# Fitting a minibinder to a MarR-type protein

A leucine sits on a helix of the target, an HTH marR-type domain-containing protein, offering a greasy spot on a surface rich in acidic side chains. Our 68-residue minibinder faces this site with its first and third helices.

Target sequence: MTTEETPLAPALKRTDRSLPIALLRARETLMIPVREMLLQSRITEQKYRVLRVVEESGPIEQTRIAQKACLHQPSLTRIMHALDRDGFLVRTTNEHDKRQTIAVITDAGRQLILEHTALSEDLFLRLENQFGTEKMDTLLDLLDELQQVQL

Starting binder: MTEAEAHEGVRAVAMQVIAAMRSGKKSAFEAAQRELRRQLASGLYSRYYRHRLEYILRIVEGGLRRMQ

Predicted structure:
Amino acid sequence: MTTEETPLAPALKRTDRSLPIALLRARETLMIPVREMLLQSRITEQKYRVLRVVEESGPIEQTRIAQKACLHQPSLTRIMHALDRDGFLVRTTNEHDKRQTIAVITDAGRQLILEHTALSEDLFLRLENQFGTEKMDTLLDLLDELQQVQL
Amino acid sequence: MTEAEAHEGVRAVAMQVIAAMRSGKKSAFEAAQRELRRQLASGLYSRYYRHRLEYILRIVEGGLRRMQ
Repeated sequence: MTTEETPLAPALKRTDRSLPIALLRARETLMIPVREMLLQSRITEQKYRVLRVVEESGPIEQTRIAQKACLHQPSLTRIMHALDRDGFLVRTTNEHDKRQTIAVITDAGRQLILEHTALSEDLFLRLENQFGTEKMDTLLDLLDELQQVQL
Repeated sequence: MTEAEAHEGVRAVAMQVIAAMRSGKKSAFEAAQRELRRQLASGLYSRYYRHRLEYILRIVEGGLRRMQ
């Protein structure tokens, strides 16, 4: 029996072979240059994620945004307030349930998403040159499949 | 097509759409839509860049629907 290879002990593997840790490390690797890029823009990464969710979903109830954007509710509340104040989305009360707040993206919000897209192309070119388009497509497909696993 | 050419193609059309949004002109949105459709129909873009162009096209088409 090897010292590191048991079927039920993935924590004995090196941390770069632990899937949760590998995902965190991969995310942080990408986020460093993303944060540097965002110093040139009018929006933080978390605000960008919220805008993307609202644009993609269409009109959406505020409590549902947190799960889709991978944010905790207190952080989402602050971000929604800032985006509404700055004119990138509007919030209204649901006509059929006044406890619900519905968010809708504005044209200013759509423009801000496109500005982020234009700024990010240099980052994606560098990533593409080093990692490869085919690997990128494969990785995205595998990450989607991973989310479908029912544990 | 090279990755640099694909990157510039995506960036250029994003900037064209931003300019259309700033002008508010329906004709500028229609021009951007035609250019995006032409580039997507070319077959020159890999799946990764094609998805980025499709996203931009969806924004343009939504804008045109809101202008009707």

Every structure and outcome here reflects a computed view of the interface, not a laboratory measurement. Each candidate changes the current lead, initially the starting binder, and its changes carry forward only if it takes the lead.

## 1. R66D

Which way does R66D move binding?

Result: Downward; predicted binding deteriorates. On binder helix 3, Arg66 forms a salt bridge with target Asp107 while lying against the like-charged Arg110. Aspartate could swap that attraction and repulsion, but no reliable pose emerges to explain why the exchange loses in this background.

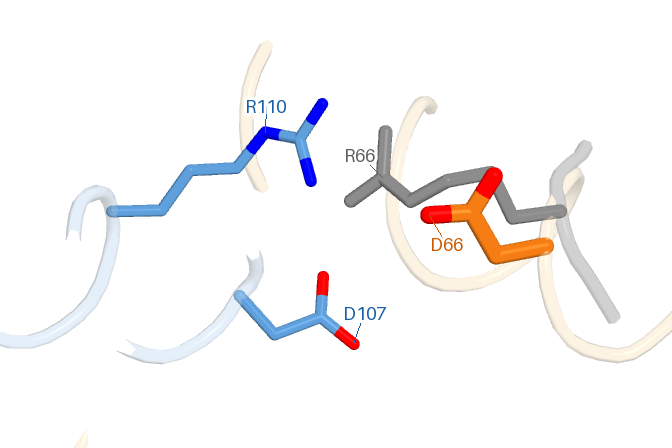
R66D, with the old side chain in gray, the new one in orange, and target Asp107 and Arg110 in blue. Here and below, any dashes link polar atoms that lie close in one sampled model; the text follows the consensus of the predictions, so the two can differ.

## 2. I18E and M21V

Are I18E and M21V tolerated without loss of affinity?

Result: No, much predicted affinity is lost. On binder helix 1, Ile18 rests against target Leu114 and Glu115, and Met21 against Arg110 and Gln111. The candidate's placement is uncertain. Glutamate may repel Glu115 and valine may be too short, but their effects cannot be separated.

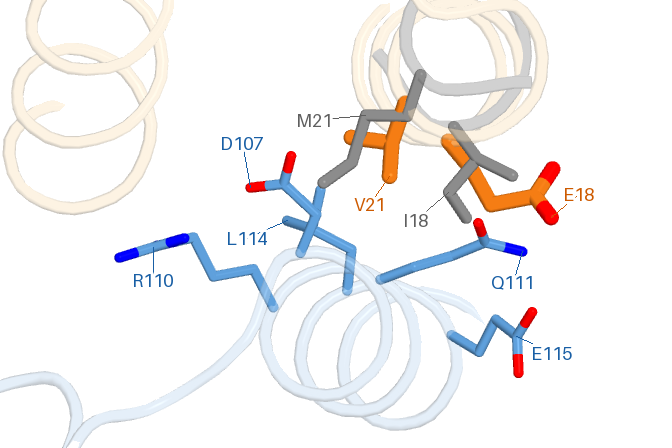
I18E and M21V laid onto the earlier design's pose, near target Arg110, Gln111, Leu114 and Glu115.

## 3. H7F and R66K

Which binds more strongly, the candidate with H7F and R66K or the current lead?

Result: The current lead, by a wide predicted margin. On binder helix 1, His7 hydrogen-bonds to the side chain and backbone of target Glu121 and touches Leu125. Phenylalanine cannot make those bonds, whereas lysine keeps the charge at position 66. That casts suspicion on H7F, though no dependable structure confirms it.

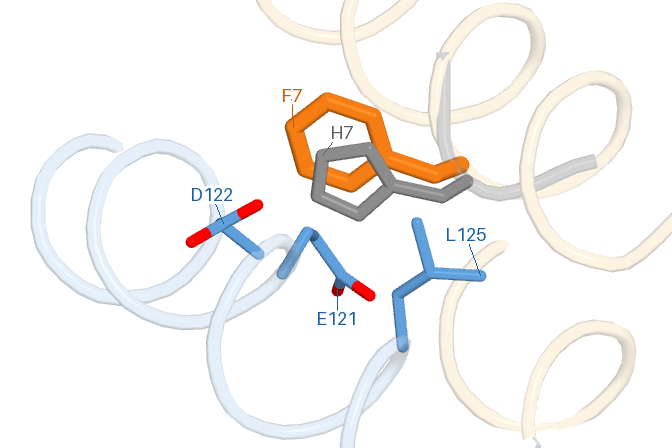
H7F beside target Glu121, Asp122 and Leu125.

## 4. R58M

Does R58M improve, impair or maintain binding?

Result: It likely impairs binding, according to the prediction. On binder helix 3, Arg58 forms a salt bridge with target Glu55. The new contacts are unresolved, but losing that charge pair to neutral methionine is a plausible cause.

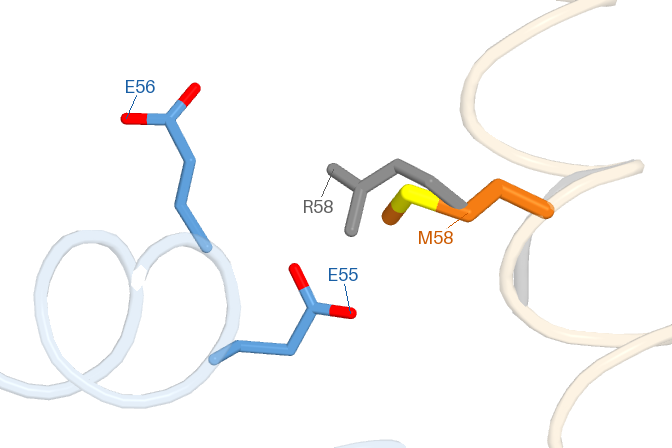
R58M laid onto the earlier design's pose, near target Glu55 and Glu56.

## 5. H7N

How does H7N affect the thermodynamic favourability of binding?

Result: Computed favourability goes down. Asparagine can form hydrogen bonds, but it is smaller than histidine and may fail to reach target Glu121 while covering Leu125. Without a trustworthy pose, we can only infer that polarity alone is insufficient.

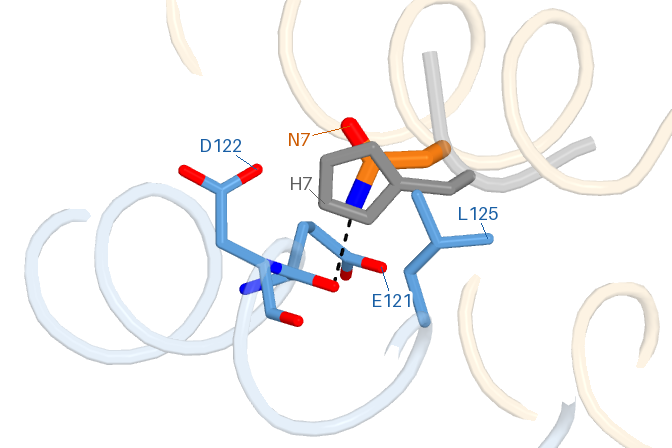
H7N beside target Glu121, Asp122 and Leu125.

## 6. H7F

Does H7F alone make a better, worse or equivalent binder?

Result: A far worse binder in the prediction. It finds no convincing placement, and it shows that H7F needs no help from R66K to cause a large drop. The likely problem is a nonpolar ring facing target Glu121 where histidine offers hydrogen bonds.

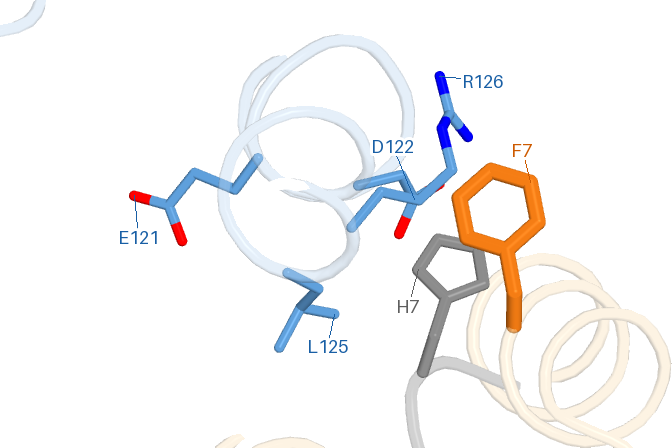
H7F beside target Glu121, Asp122, Leu125 and Arg126.

## 7. R47K and R66E

In which direction do R47K and R66E shift binding?

Result: Downward; modelled binding weakens. On binder helix 3, Arg47 forms salt bridges with target Asp137 and Asp141 and hydrogen-bonds to the Asp137 backbone. Lysine keeps the charge but lacks arginine's broad bonding head, while Glu66 gives up the pairing with target Asp107. The geometry is uncertain, and either change could be responsible.

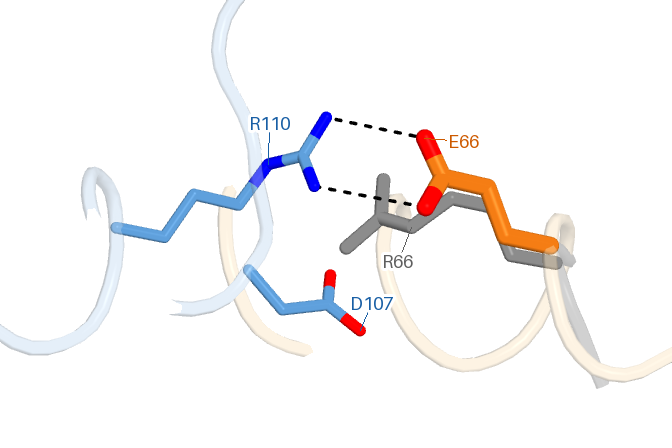
R66E beside target Asp107 and Arg110.

## 8. I18L and M21F

Can the binder take I18L and M21F without losing affinity?

Result: Yes, and predicted affinity even improves. Binder Leu18 keeps contact with target Glu115 and trades Leu114 for Gln111. Binder Phe21 retains methionine's contacts with target Arg110 and Gln111 and adds Asp107 and Leu114. The broad ring plausibly covers this patch better, although neither change is tested alone. Elsewhere, binder Tyr48 gains a hydrogen bond to target Glu128. This candidate becomes the current lead.

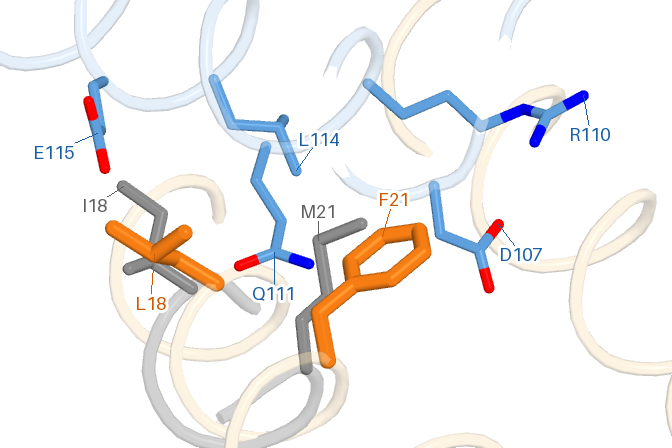
I18L and M21F beside target Asp107, Arg110, Gln111, Leu114 and Glu115.

## 9. H7F and R47H

How does the candidate with H7F and R47H rank against the current lead?

Result: The lead is predicted to bind far more strongly. Its His7 now hydrogen-bonds to target Glu128 as well as Glu121, and its Arg47 pairs with Asp141. Phenylalanine forfeits those bonds, and a mostly neutral histidine probably loses the salt bridge. No clear pose emerges, and H7F could account for the drop by itself.

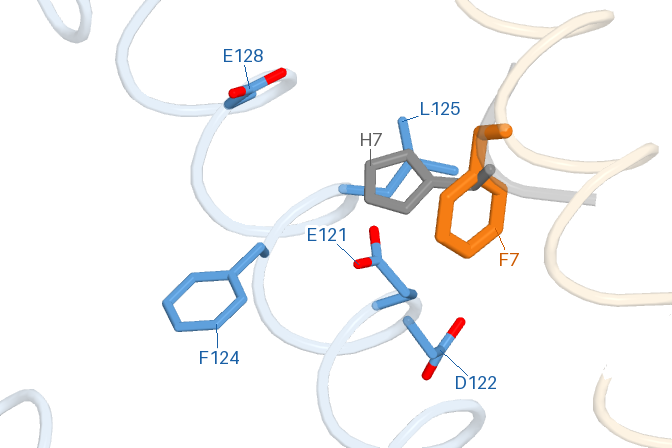
H7F beside target Glu121, Phe124, Leu125 and Glu128.

## 10. Y55D

Would you expect Y55D to improve, impair or maintain binding?

Result: It likely improves modelled binding. On binder helix 3, Tyr55 hydrogen-bonds to target Arg52 and Glu55 and lies against Glu55, Glu56 and Ile113. Aspartate instead forms a salt bridge with target Arg52, which seems to outweigh the lost packing and the nearby negative charge of Glu56. Y55D joins the current lead.

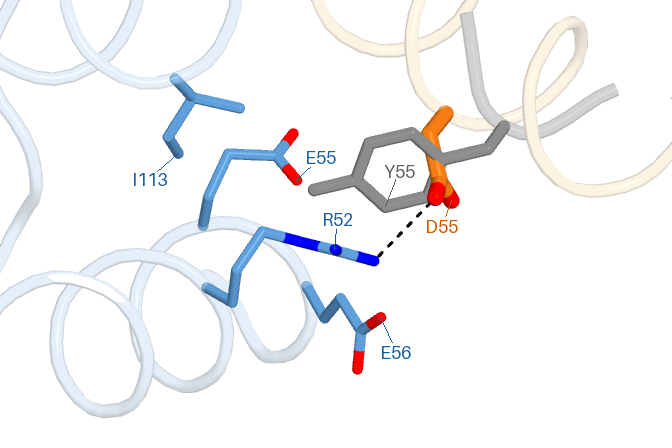
Y55D beside target Arg52, Glu55, Glu56 and Ile113.

## 11. H7N and V17D

What do H7N and V17D do to the favourability of binding?

Result: It goes down sharply in the prediction. H7N again removes the histidine bonded to target Glu121, while V17D puts a charge where binder helix 1 touches target Leu114. Burying a carboxylate against leucine is probably costly, but the unsettled structure cannot apportion blame.

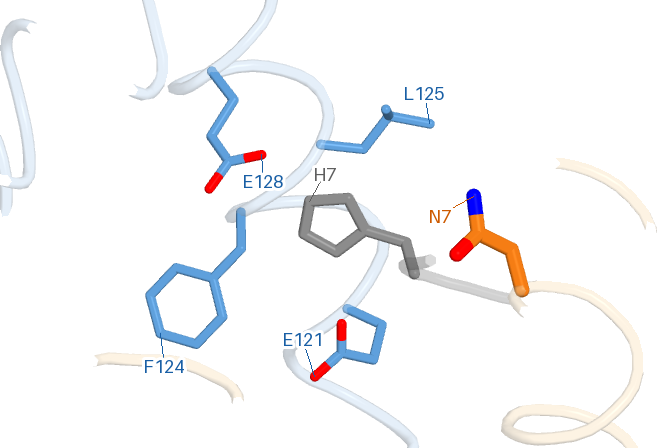
H7N laid onto the earlier design's pose, near target Glu121, Phe124, Leu125 and Glu128.

## 12. F21H

Is the F21H candidate better, worse or equivalent?

Result: A far worse predicted binder. Binder Phe21 spans target Asp107, Arg110, Gln111 and Leu114. Histidine cannot be placed with confidence, but its smaller, more polar ring presumably suits the leucine and the neighbouring carbon stems less well.

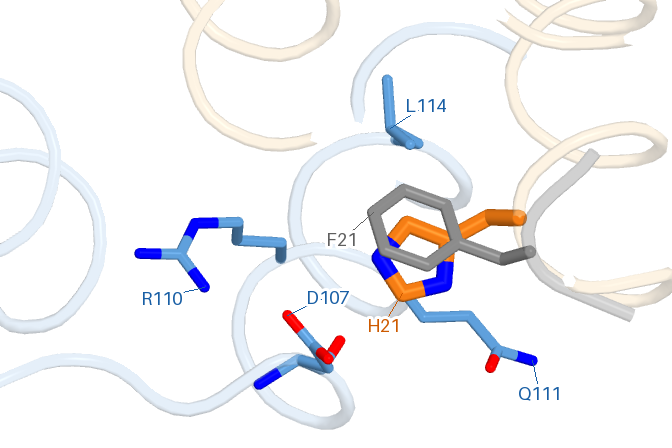
F21H beside target Asp107, Arg110, Gln111 and Leu114.

## 13. M15W and F21R

Which way does binding go with M15W and F21R?

Result: Steeply downward, as computed. On binder helix 1, Met15 touches target Ala118, where tryptophan may be too bulky. Binder Arg21 replaces the ring with a positive charge near target Arg110. Either could hurt, and there is no firm pose to decide between them.

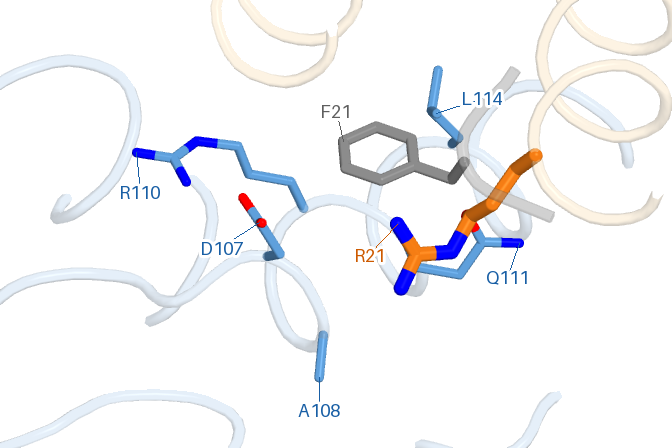
F21R beside target Asp107, Arg110, Gln111 and Leu114.

## 14. E3D and R66D

Are E3D and R66D tolerated with affinity intact?

Result: Yes, and predicted affinity improves greatly. Binder Asp66 forms a salt bridge with target Arg110, though it now sits near the like-charged Asp107. Position 3, on binder helix 1, only grazes the target before and after. Elsewhere, binder Arg47 regains its salt bridge with target Asp137.

Recall that R66D alone loses in candidate 1. The difference could lie in E3D or in the changes adopted since, and the contacts do not explain so large a gain. Both changes enter the current lead.

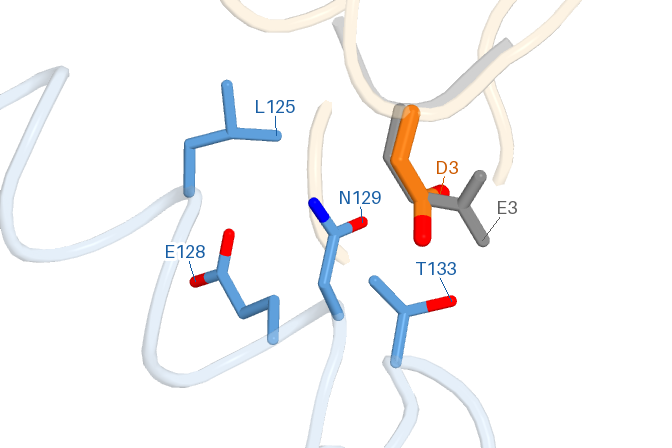
E3D beside target Leu125, Glu128, Asn129 and Thr133.

## 15. A14L and V17A

Which binds more strongly, the current lead or the candidate with A14L and V17A?

Result: The candidate appears stronger in the prediction. On binder helix 1, Ala14 touches only target Thr117, whereas leucine also reaches Leu114, Ala118 and Glu121. Shrinking binder Val17 to alanine nearly removes its contact with Leu114. The larger residue may fill a gap while the smaller makes room. Both changes carry forward.

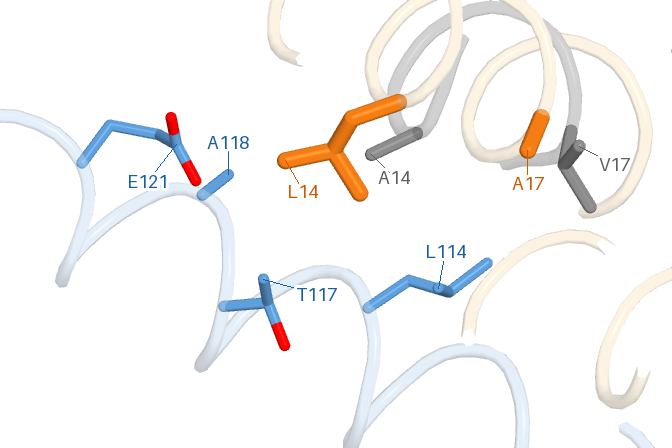
A14L and V17A beside target Leu114, Thr117, Ala118 and Glu121.

## 16. F21P

Is F21P likely to improve, impair or maintain binding?

Result: It is expected to impair binding severely. Proline still touches target Gln111 and Leu114 but loses phenylalanine's contacts with Asp107 and Arg110. Lacking a backbone amide hydrogen, it may also distort binder helix 1.

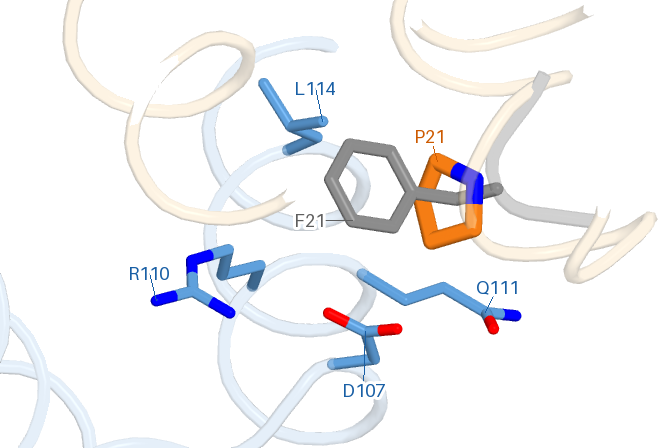
F21P beside target Asp107, Arg110, Gln111 and Leu114.

## What this target wants

Candidate 15 is the best overall, carrying E3D, A14L, V17A, I18L, M21F, Y55D and R66D. Its interface is confidently modelled, and its predicted binding is far better than that of the start.

Final binder: MTDAEAHEGVRAVLMQALAAFRSGKKSAFEAAQRELRRQLASGLYSRYYRHRLEDILRIVEGGLRDMQ

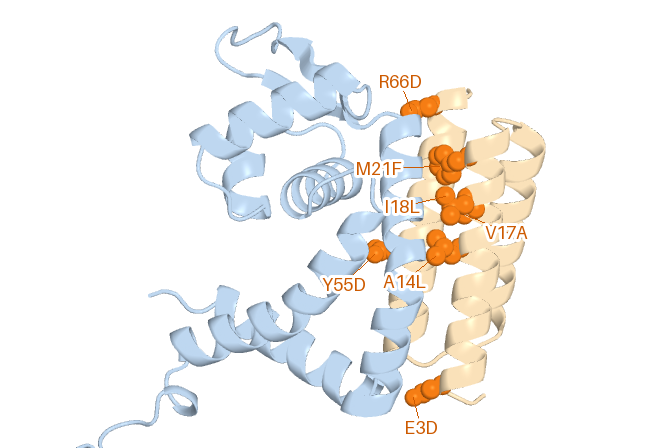
The final complex, with the target in pale blue, the binder in pale orange and side chains that differ from the start as orange spheres.

On binder helix 1, the predictions favor a nonpolar strip of Leu14, Met15, Leu18 and Phe21 over the target surface around Leu114 and Ala118. They also favor histidine at position 7, where it can both pack and hydrogen-bond among target Glu121, Leu125 and Glu128.

On helix 3, they favor locally matched charges. Binder Arg47 meets target Asp137 and Asp141, binder Arg52 meets Glu121 and Glu128, and binder Arg58 meets Glu55. Binder Asp55 pairs with target Arg52, and binder Asp66 with Arg110, although the value of Asp66 depends on the rest of the sequence. Binder Tyr48 and Tyr49 add hydrogen bonds to target Glu128.

The predictions argue against phenylalanine or asparagine at binder position 7, histidine or proline at 21, and methionine at 58. Charges at 17, 18 or 21, tryptophan at 15 and replacements for Arg47 also look risky, though that evidence comes only from paired changes.